# Fitting a Helical Minibinder to an N-Acetyltransferase

A proline near the start of a helix gave this site its landmark: a rigid, nonpolar ring among polar side chains and glycine-bearing loops. It belonged to the target, an N-acetyltransferase from Limosilactobacillus, which was paired with a 74-residue minibinder. All structures and binding outcomes described here were computed, and none was measured.

Target sequence: MINYRRLTKTDLPQVIAFYKDACDHQQFDQYSPDWTWGVYPSEQSLEESLNDLFIGAFDDDGTLLGAGILTKGEDPDYPSEAWKIPATDDQIAILHLLAVGPAARGKGVASGLLAQLKQVAKEAGAIVIHLDVIDGNPPADTLYQKNGYQLAKRVVIDYEDVGRQEANLYELKL

Starting binder: MIEELMKDFEDFKFSAEEFERIAEETLRRYIEDGGKGEAAYEYIKEVGMSDEELDVFLEYAGRLYREYLRELEQ

A model of the two together, with the target as the first chain:
Amino acid sequence: MINYRRLTKTDLPQVIAFYKDACDHQQFDQYSPDWTWGVYPSEQSLEESLNDLFIGAFDDDGTLLGAGILTKGEDPDYPSEAWKIPATDDQIAILHLLAVGPAARGKGVASGLLAQLKQVAKEAGAIVIHLDVIDGNPPADTLYQKNGYQLAKRVVIDYEDVGRQEANLYELKL
Amino acid sequence: MIEELMKDFEDFKFSAEEFERIAEETLRRYIEDGGKGEAAYEYIKEVGMSDEELDVFLEYAGRLYREYLRELEQ
Repeated sequence: MINYRRLTKTDLPQVIAFYKDACDHQQFDQYSPDWTWGVYPSEQSLEESLNDLFIGAFDDDGTLLGAGILTKGEDPDYPSEAWKIPATDDQIAILHLLAVGPAARGKGVASGLLAQLKQVAKEAGAIVIHLDVIDGNPPADTLYQKNGYQLAKRVVIDYEDVGRQEANLYELKL
Repeated sequence: MIEELMKDFEDFKFSAEEFERIAEETLRRYIEDGGKGEAAYEYIKEVGMSDEELDVFLEYAGRLYREYLRELEQ
């Protein structure tokens, strides 16, 4: 059985280990290949994200299988003309740092986590979730589309750490 | 190495060879639509996978795509 819940400070040591491991084994983290441990995410950034809607998936033994973060408000790097669903800043949630570990393989954790994140965003008052998938990540594109996300636009974003990258911008109407 | 990813799942309806062919076609469609992924997803939807099958499939497909990218850099 998979238990989905908000992460707390008590979870932080396991959360840090989880994301560090995901960064060290990026070929197993099929959903976010561009992370640099210590820059983004870092121990400090993960602790700060506990103030956002940071959701984890746990097995019956208490092992963290996957996690994702929702923040409120639009990313200034996303071009405003890309989106098909009209929304004001306070109606937008952004999904960050979605990751599932190897222990989650074959258990449907990625889709279950996305279903939980959708519900949490709705309860927080968002009408849409925004996210980007950097080019070179077909598994993530497939996962989001299967879970109801629609490609809004393929754009170029100039990321601070990796420079200009093509990215698929996705939106989910809540 | 799709067989290794499948070994713990006896109820999958696809053989390793079938998963490989599906992954190759998915990648072809992804490349042809310029990385948007819509054509690839339409194909995956037609194939019809459980959430568990999709988890294993996407891990394999991701490895195949990363190998393709490495070959382009050479």

Binder helix 2 met that proline, target P138, and the following loop ran along target R154 and N168. Helices 3 and 4 covered target T142 to K146, with helix 4 also reaching the target's R105 loop. Each mutant was made from the best design so far, called the template.

## 1. Positions 11 and 18

D to N at position 11 and E to D at position 18 improved predicted binding, and both entered the template. Neither position, in helices 1 and 2 respectively, touched the target consistently before or after. Elsewhere, binder F9 gained contact with target R105, while binder R66 lost a hydrogen bond to target Q27. These contacts did not clearly explain the gain.

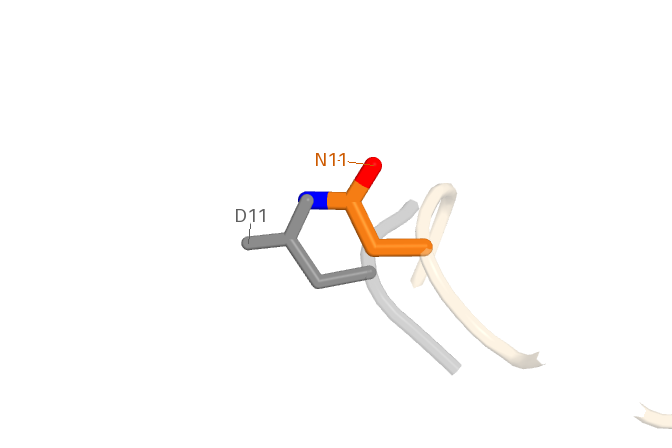
D to N at position 11, old side chain gray and new orange, with no target residue (blue in other close-ups) near enough to draw. In every panel, a dashed line is a polar contact in that particular model; the discussion ignores those that don't recur across predictions.

## 2. Positions 36 and 58

With K to V at position 36 and L to Y at position 58, predicted binding was far weaker. In the binder's loop, K36 had rested against target L151 and R154, while L58 of helix 4 had covered target P139 and T142. The mutant could not be placed reliably. Valine may have lacked reach, or tyrosine may have crowded a space suited to leucine.

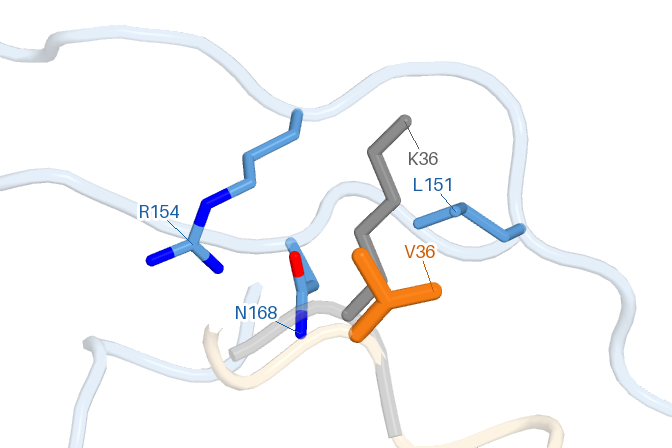
K to V at position 36, beside target L151, R154 and N168.

## 3. Positions 38 and 58

The mutant carrying E to D at position 38 and L to V at position 58 scored below the template. Both side chains became shorter. In helix 3, D38 only grazed target L151, against which glutamate had packed, and binder V58 kept target P139 but lost T142. Reduced reach at either position plausibly loosened the fit.

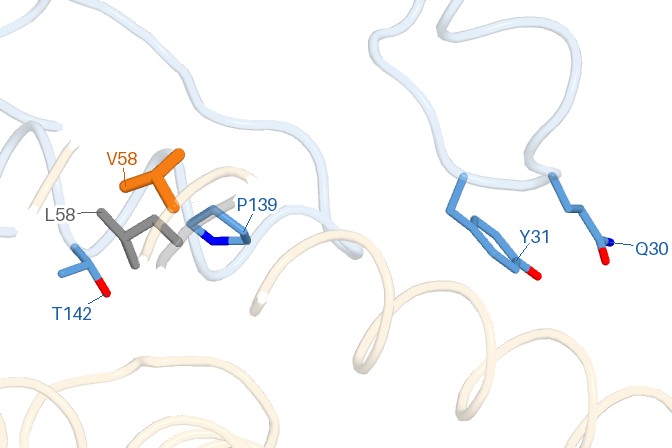
L to V at position 58, with target Q30, Y31, P139 and T142.

## 4. Positions 38 and 41

E to W at position 38 and Y to L at position 41 sharply reduced predicted binding. These helix 3 residues had shared a patch, E38 lying on target L151 and Y41 spanning target T142, Q145 and K146. No dependable pose emerged. Leucine perhaps could not replace the broad aromatic ring, although the bulky tryptophan may also have contributed.

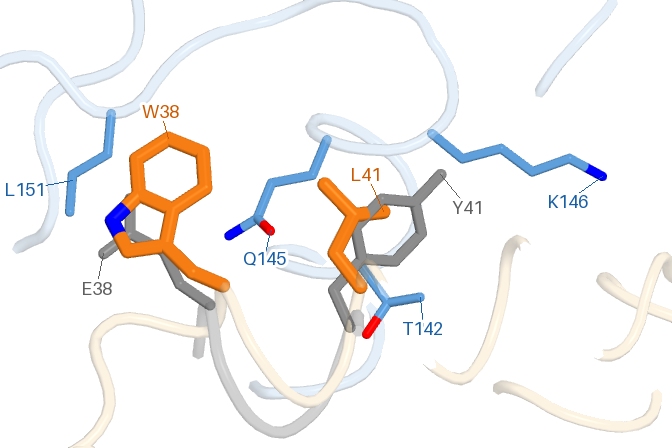
Y to L at position 41 and E to W at position 38, near target T142, Q145, K146 and L151.

## 5. Positions 30 and 44

Combining Y to I at position 30 with I to H at position 44 was computed to be highly unfavorable. Y30 of helix 2 had lain against target P138 and D141, hydrogen bonding to T142 and the P138 backbone, whereas I44 of helix 3 had merely brushed T142. Isoleucine's side chain could offer no such bonds, a possible cause, but the mutant's placement was too uncertain to tell.

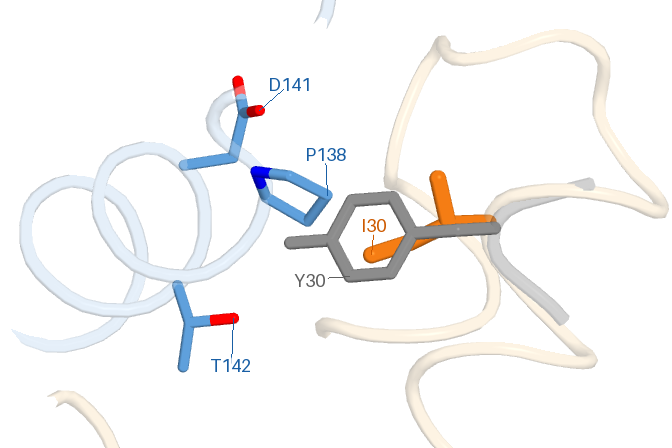
Y to I at position 30, with target P138, D141 and T142.

## 6. Positions 30 and 56

A mutant with Y to N at position 30 and V to E at position 56 outperformed the template in silico and replaced it. The pose shifted. Binder N30 still touched target P138 and now hydrogen bonded to the G136 backbone. In helix 4, E56 kept valine's contact with target R105, adding a salt bridge to it and a hydrogen bond to the G106 backbone. Charge pairing may have helped, as may retaining a neutral hydrogen-bonding group at position 30, but neither mutation was tested alone.

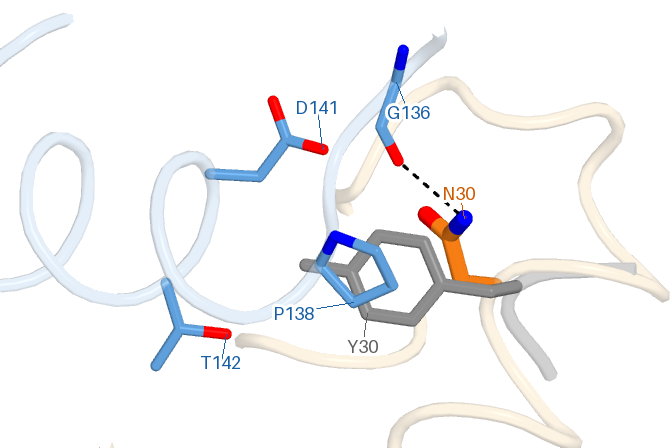
Y to N at position 30, among target G136, P138, D141 and T142.

## 7. Positions 51 and 65

Predicted binding was greatly reduced by D to S at position 51 together with Y to G at position 65. In helix 4, D51 had formed a salt bridge with target K146 and a hydrogen bond with S111. Binder Y65 had covered target N137 to P139 and bonded to the D135 backbone. With no credible pose to inspect, lost charge, lost aromatic surface and a helix loosened by glycine all remained possible causes.

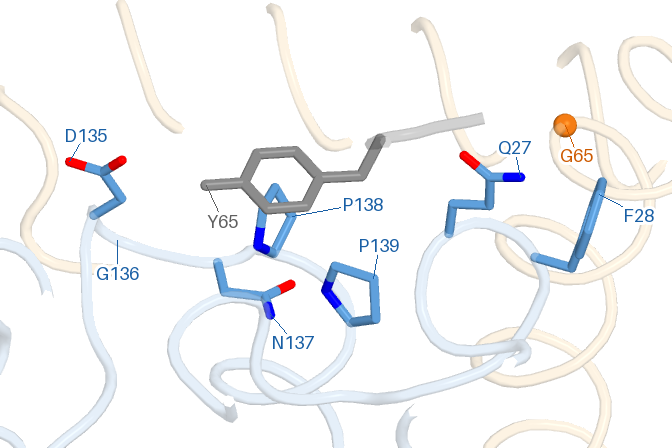
Y to G at position 65, overlaid on the template's pose near target D135 to P139.

## 8. Positions 63 and 70

R to M at position 63 and R to Y at position 70, both in helix 4, scored far below the template. Binder R63 had skimmed target Q27, and methionine settled against F28; position 70 made no lasting contact in either form. Elsewhere, salt bridges to target R105 appeared, while backbone hydrogen bonds from the binder to R105 and K146 disappeared. This mixed exchange left the size of the loss unexplained.

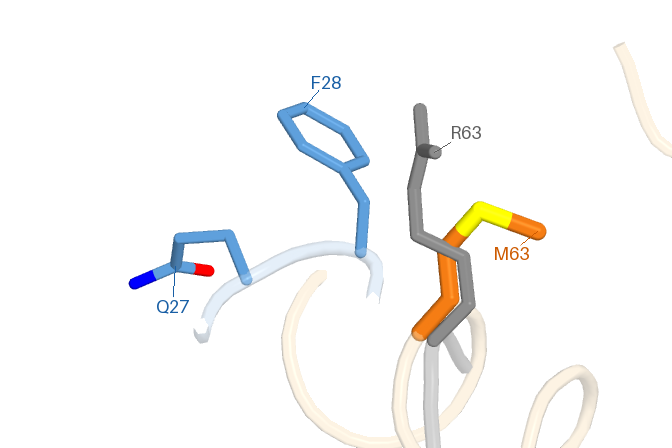
R to M at position 63, beside target Q27 and F28.

## 9. Positions 52 and 58

After E to D at position 52 and L to N at position 58, predicted binding was much weaker. Both helix 4 residues gained hydrogen bonds to the target backbone, D52 at G108 and N58 at P139, but N58 lost leucine's contact with target L143. The new bonds may not have repaid the cost of burying a polar amide against a nonpolar patch.

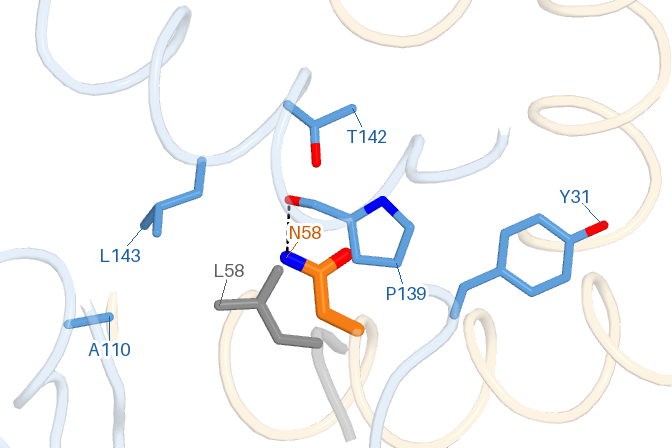
L to N at position 58, with target Y31, A110, P139, T142 and L143.

## 10. Positions 26 and 30

T to Y at position 26 and N to Y at position 30 made predicted binding stronger, and both were carried forward. In helix 2, T26 had scarcely reached target P138; Y26 lay against it and hydrogen bonded to its backbone and to T142, as Y30 once had. The restored binder Y30 kept asparagine's contacts and added a bond to the target N137 backbone. The pose shifted, and helix 1 lost contacts with target R105 and G106. Enclosing the proline with paired aromatic rings may have outweighed that loss.

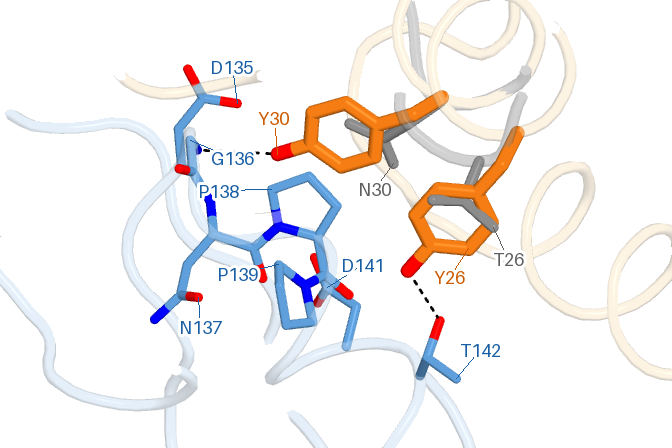
T to Y at position 26 and N to Y at position 30, around target G136, N137, P138 and T142.

## 11. Positions 34 and 36

G to S at position 34 with K to R at position 36 underperformed severely in silico. Both loop residues had hydrogen bonded through their backbones, G34 to target R154 and K36 to target N168. The mutant had no trustworthy pose. Since arginine preserved the charge, its larger head group or the loss of glycine's flexibility seemed a likelier cause.

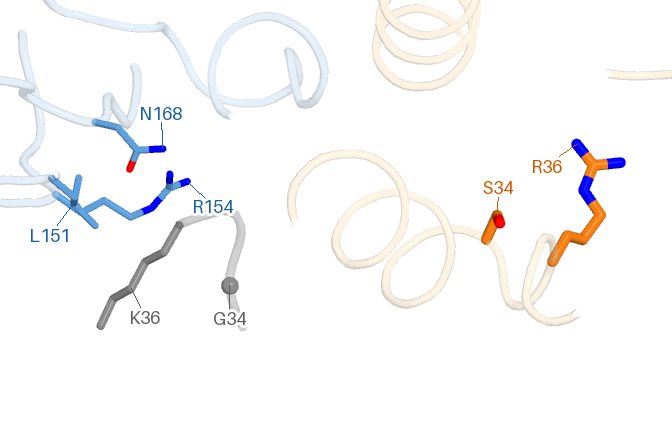
G to S at position 34 and K to R at position 36, overlaid on the template's pose by target L151, R154 and N168.

## 12. Positions 9 and 34

Pairing F to D at position 9 with G to S at position 34 was computed to be strongly unfavorable. F9 of helix 1 had no persistent target contact in the template, whereas binder G34 bonded to target R154. Placement was again uncertain. The recurring serine suggested that the loop needed glycine, although losing phenylalanine could have disturbed the binder's own fold.

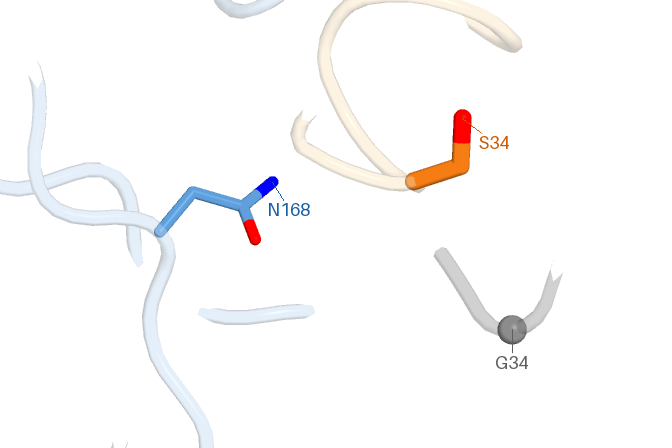
G to S at position 34, superimposed on the template's pose near target N168.

## 13. Positions 36 and 55

K to F at position 36 and D to H at position 55 left predicted binding far weaker. Binder F36 touched target L151 and R154 but lost the backbone bond to N168. In helix 4, D55 had hydrogen bonded to target Q30 and the G106 and K107 backbone; histidine only leaned on R105. A small carboxylate probably suited that target loop's backbone amides better.

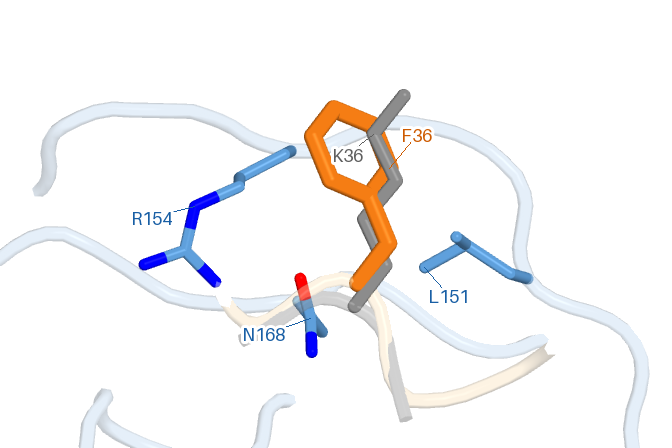
K to F at position 36, with target L151, R154 and N168.

## 14. Positions 35 and 38

With G to Y at position 35 and E to W at position 38, the mutant scored below the template. Binder Y35 kept the backbone bonds to target R154 and N168 and reached D135, but W38 met target L151 more loosely than glutamate had. Between them, binder K36 traded its bond with target N168 for Q145, which binder G37 released. Added bulk may have displaced the loop.

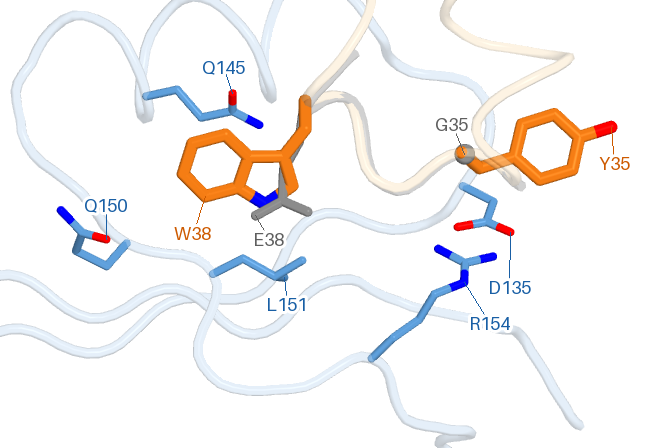
G to Y at position 35 and E to W at position 38, near target D135, Q145, L151 and R154.

## 15. Positions 30 and 55

Y to R at position 30 and D to N at position 55 greatly reduced predicted binding. Binder Y30 had engaged target G136 to P138, and binder D55 the target's Q30, G106 and K107. No reliable arrangement was found. A flexible cation may have fitted poorly beside the proline, or a neutral amide may have been an inadequate substitute for the carboxylate.

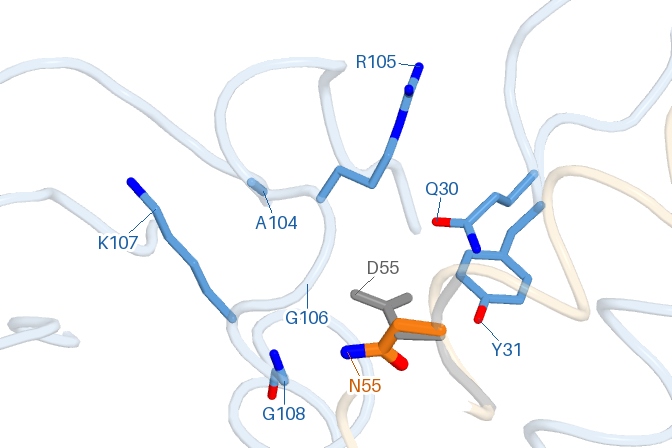
D to N at position 55, overlaid on the template's pose near target Q30 and R105 to G108.

## What the target asked of a binder

Mutant 10 was the best overall, with predicted binding far stronger than the starting design's. It carried N11, D18, Y26 and E56, with position 30 back at tyrosine, and its interface was modelled with confidence.

Final binder: MIEELMKDFENFKFSAEDFERIAEEYLRRYIEDGGKGEAAYEYIKEVGMSDEELDEFLEYAGRLYREYLRELEQ

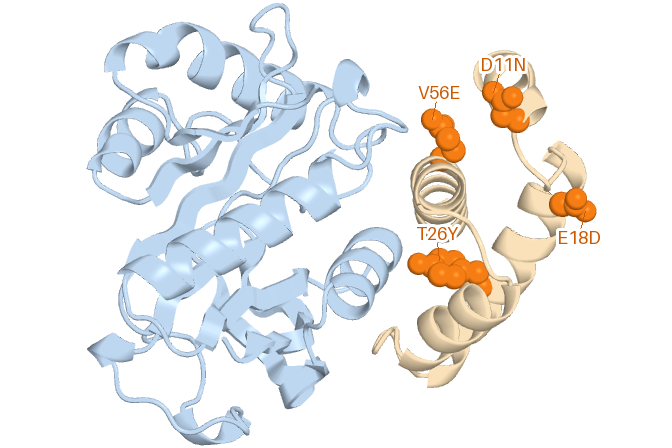
The final complex, target pale blue and binder pale orange, with side chains that differ from the start as orange spheres.

Because mutations came in pairs, individual preferences remained inferences. The predictions favored binder tyrosines at 26, 30 and 65 around target P138, another at 41 across target T142, Q145 and K146, and leucine at 58 against target P139. They also favored acidic binder residues: D51 opposite target K146, D55 at the backbone of target G106 and K107, and E56 beside target R105. Along target L151, R154 and N168, they favored a binder loop with G34 and G35 for backbone hydrogen bonding and the long, slender K36 and E38 for packing. They disfavored mutants that added bulk to this loop, replaced L58, stripped the rings from 41 or 65, or removed the negative charge at 51 or 55.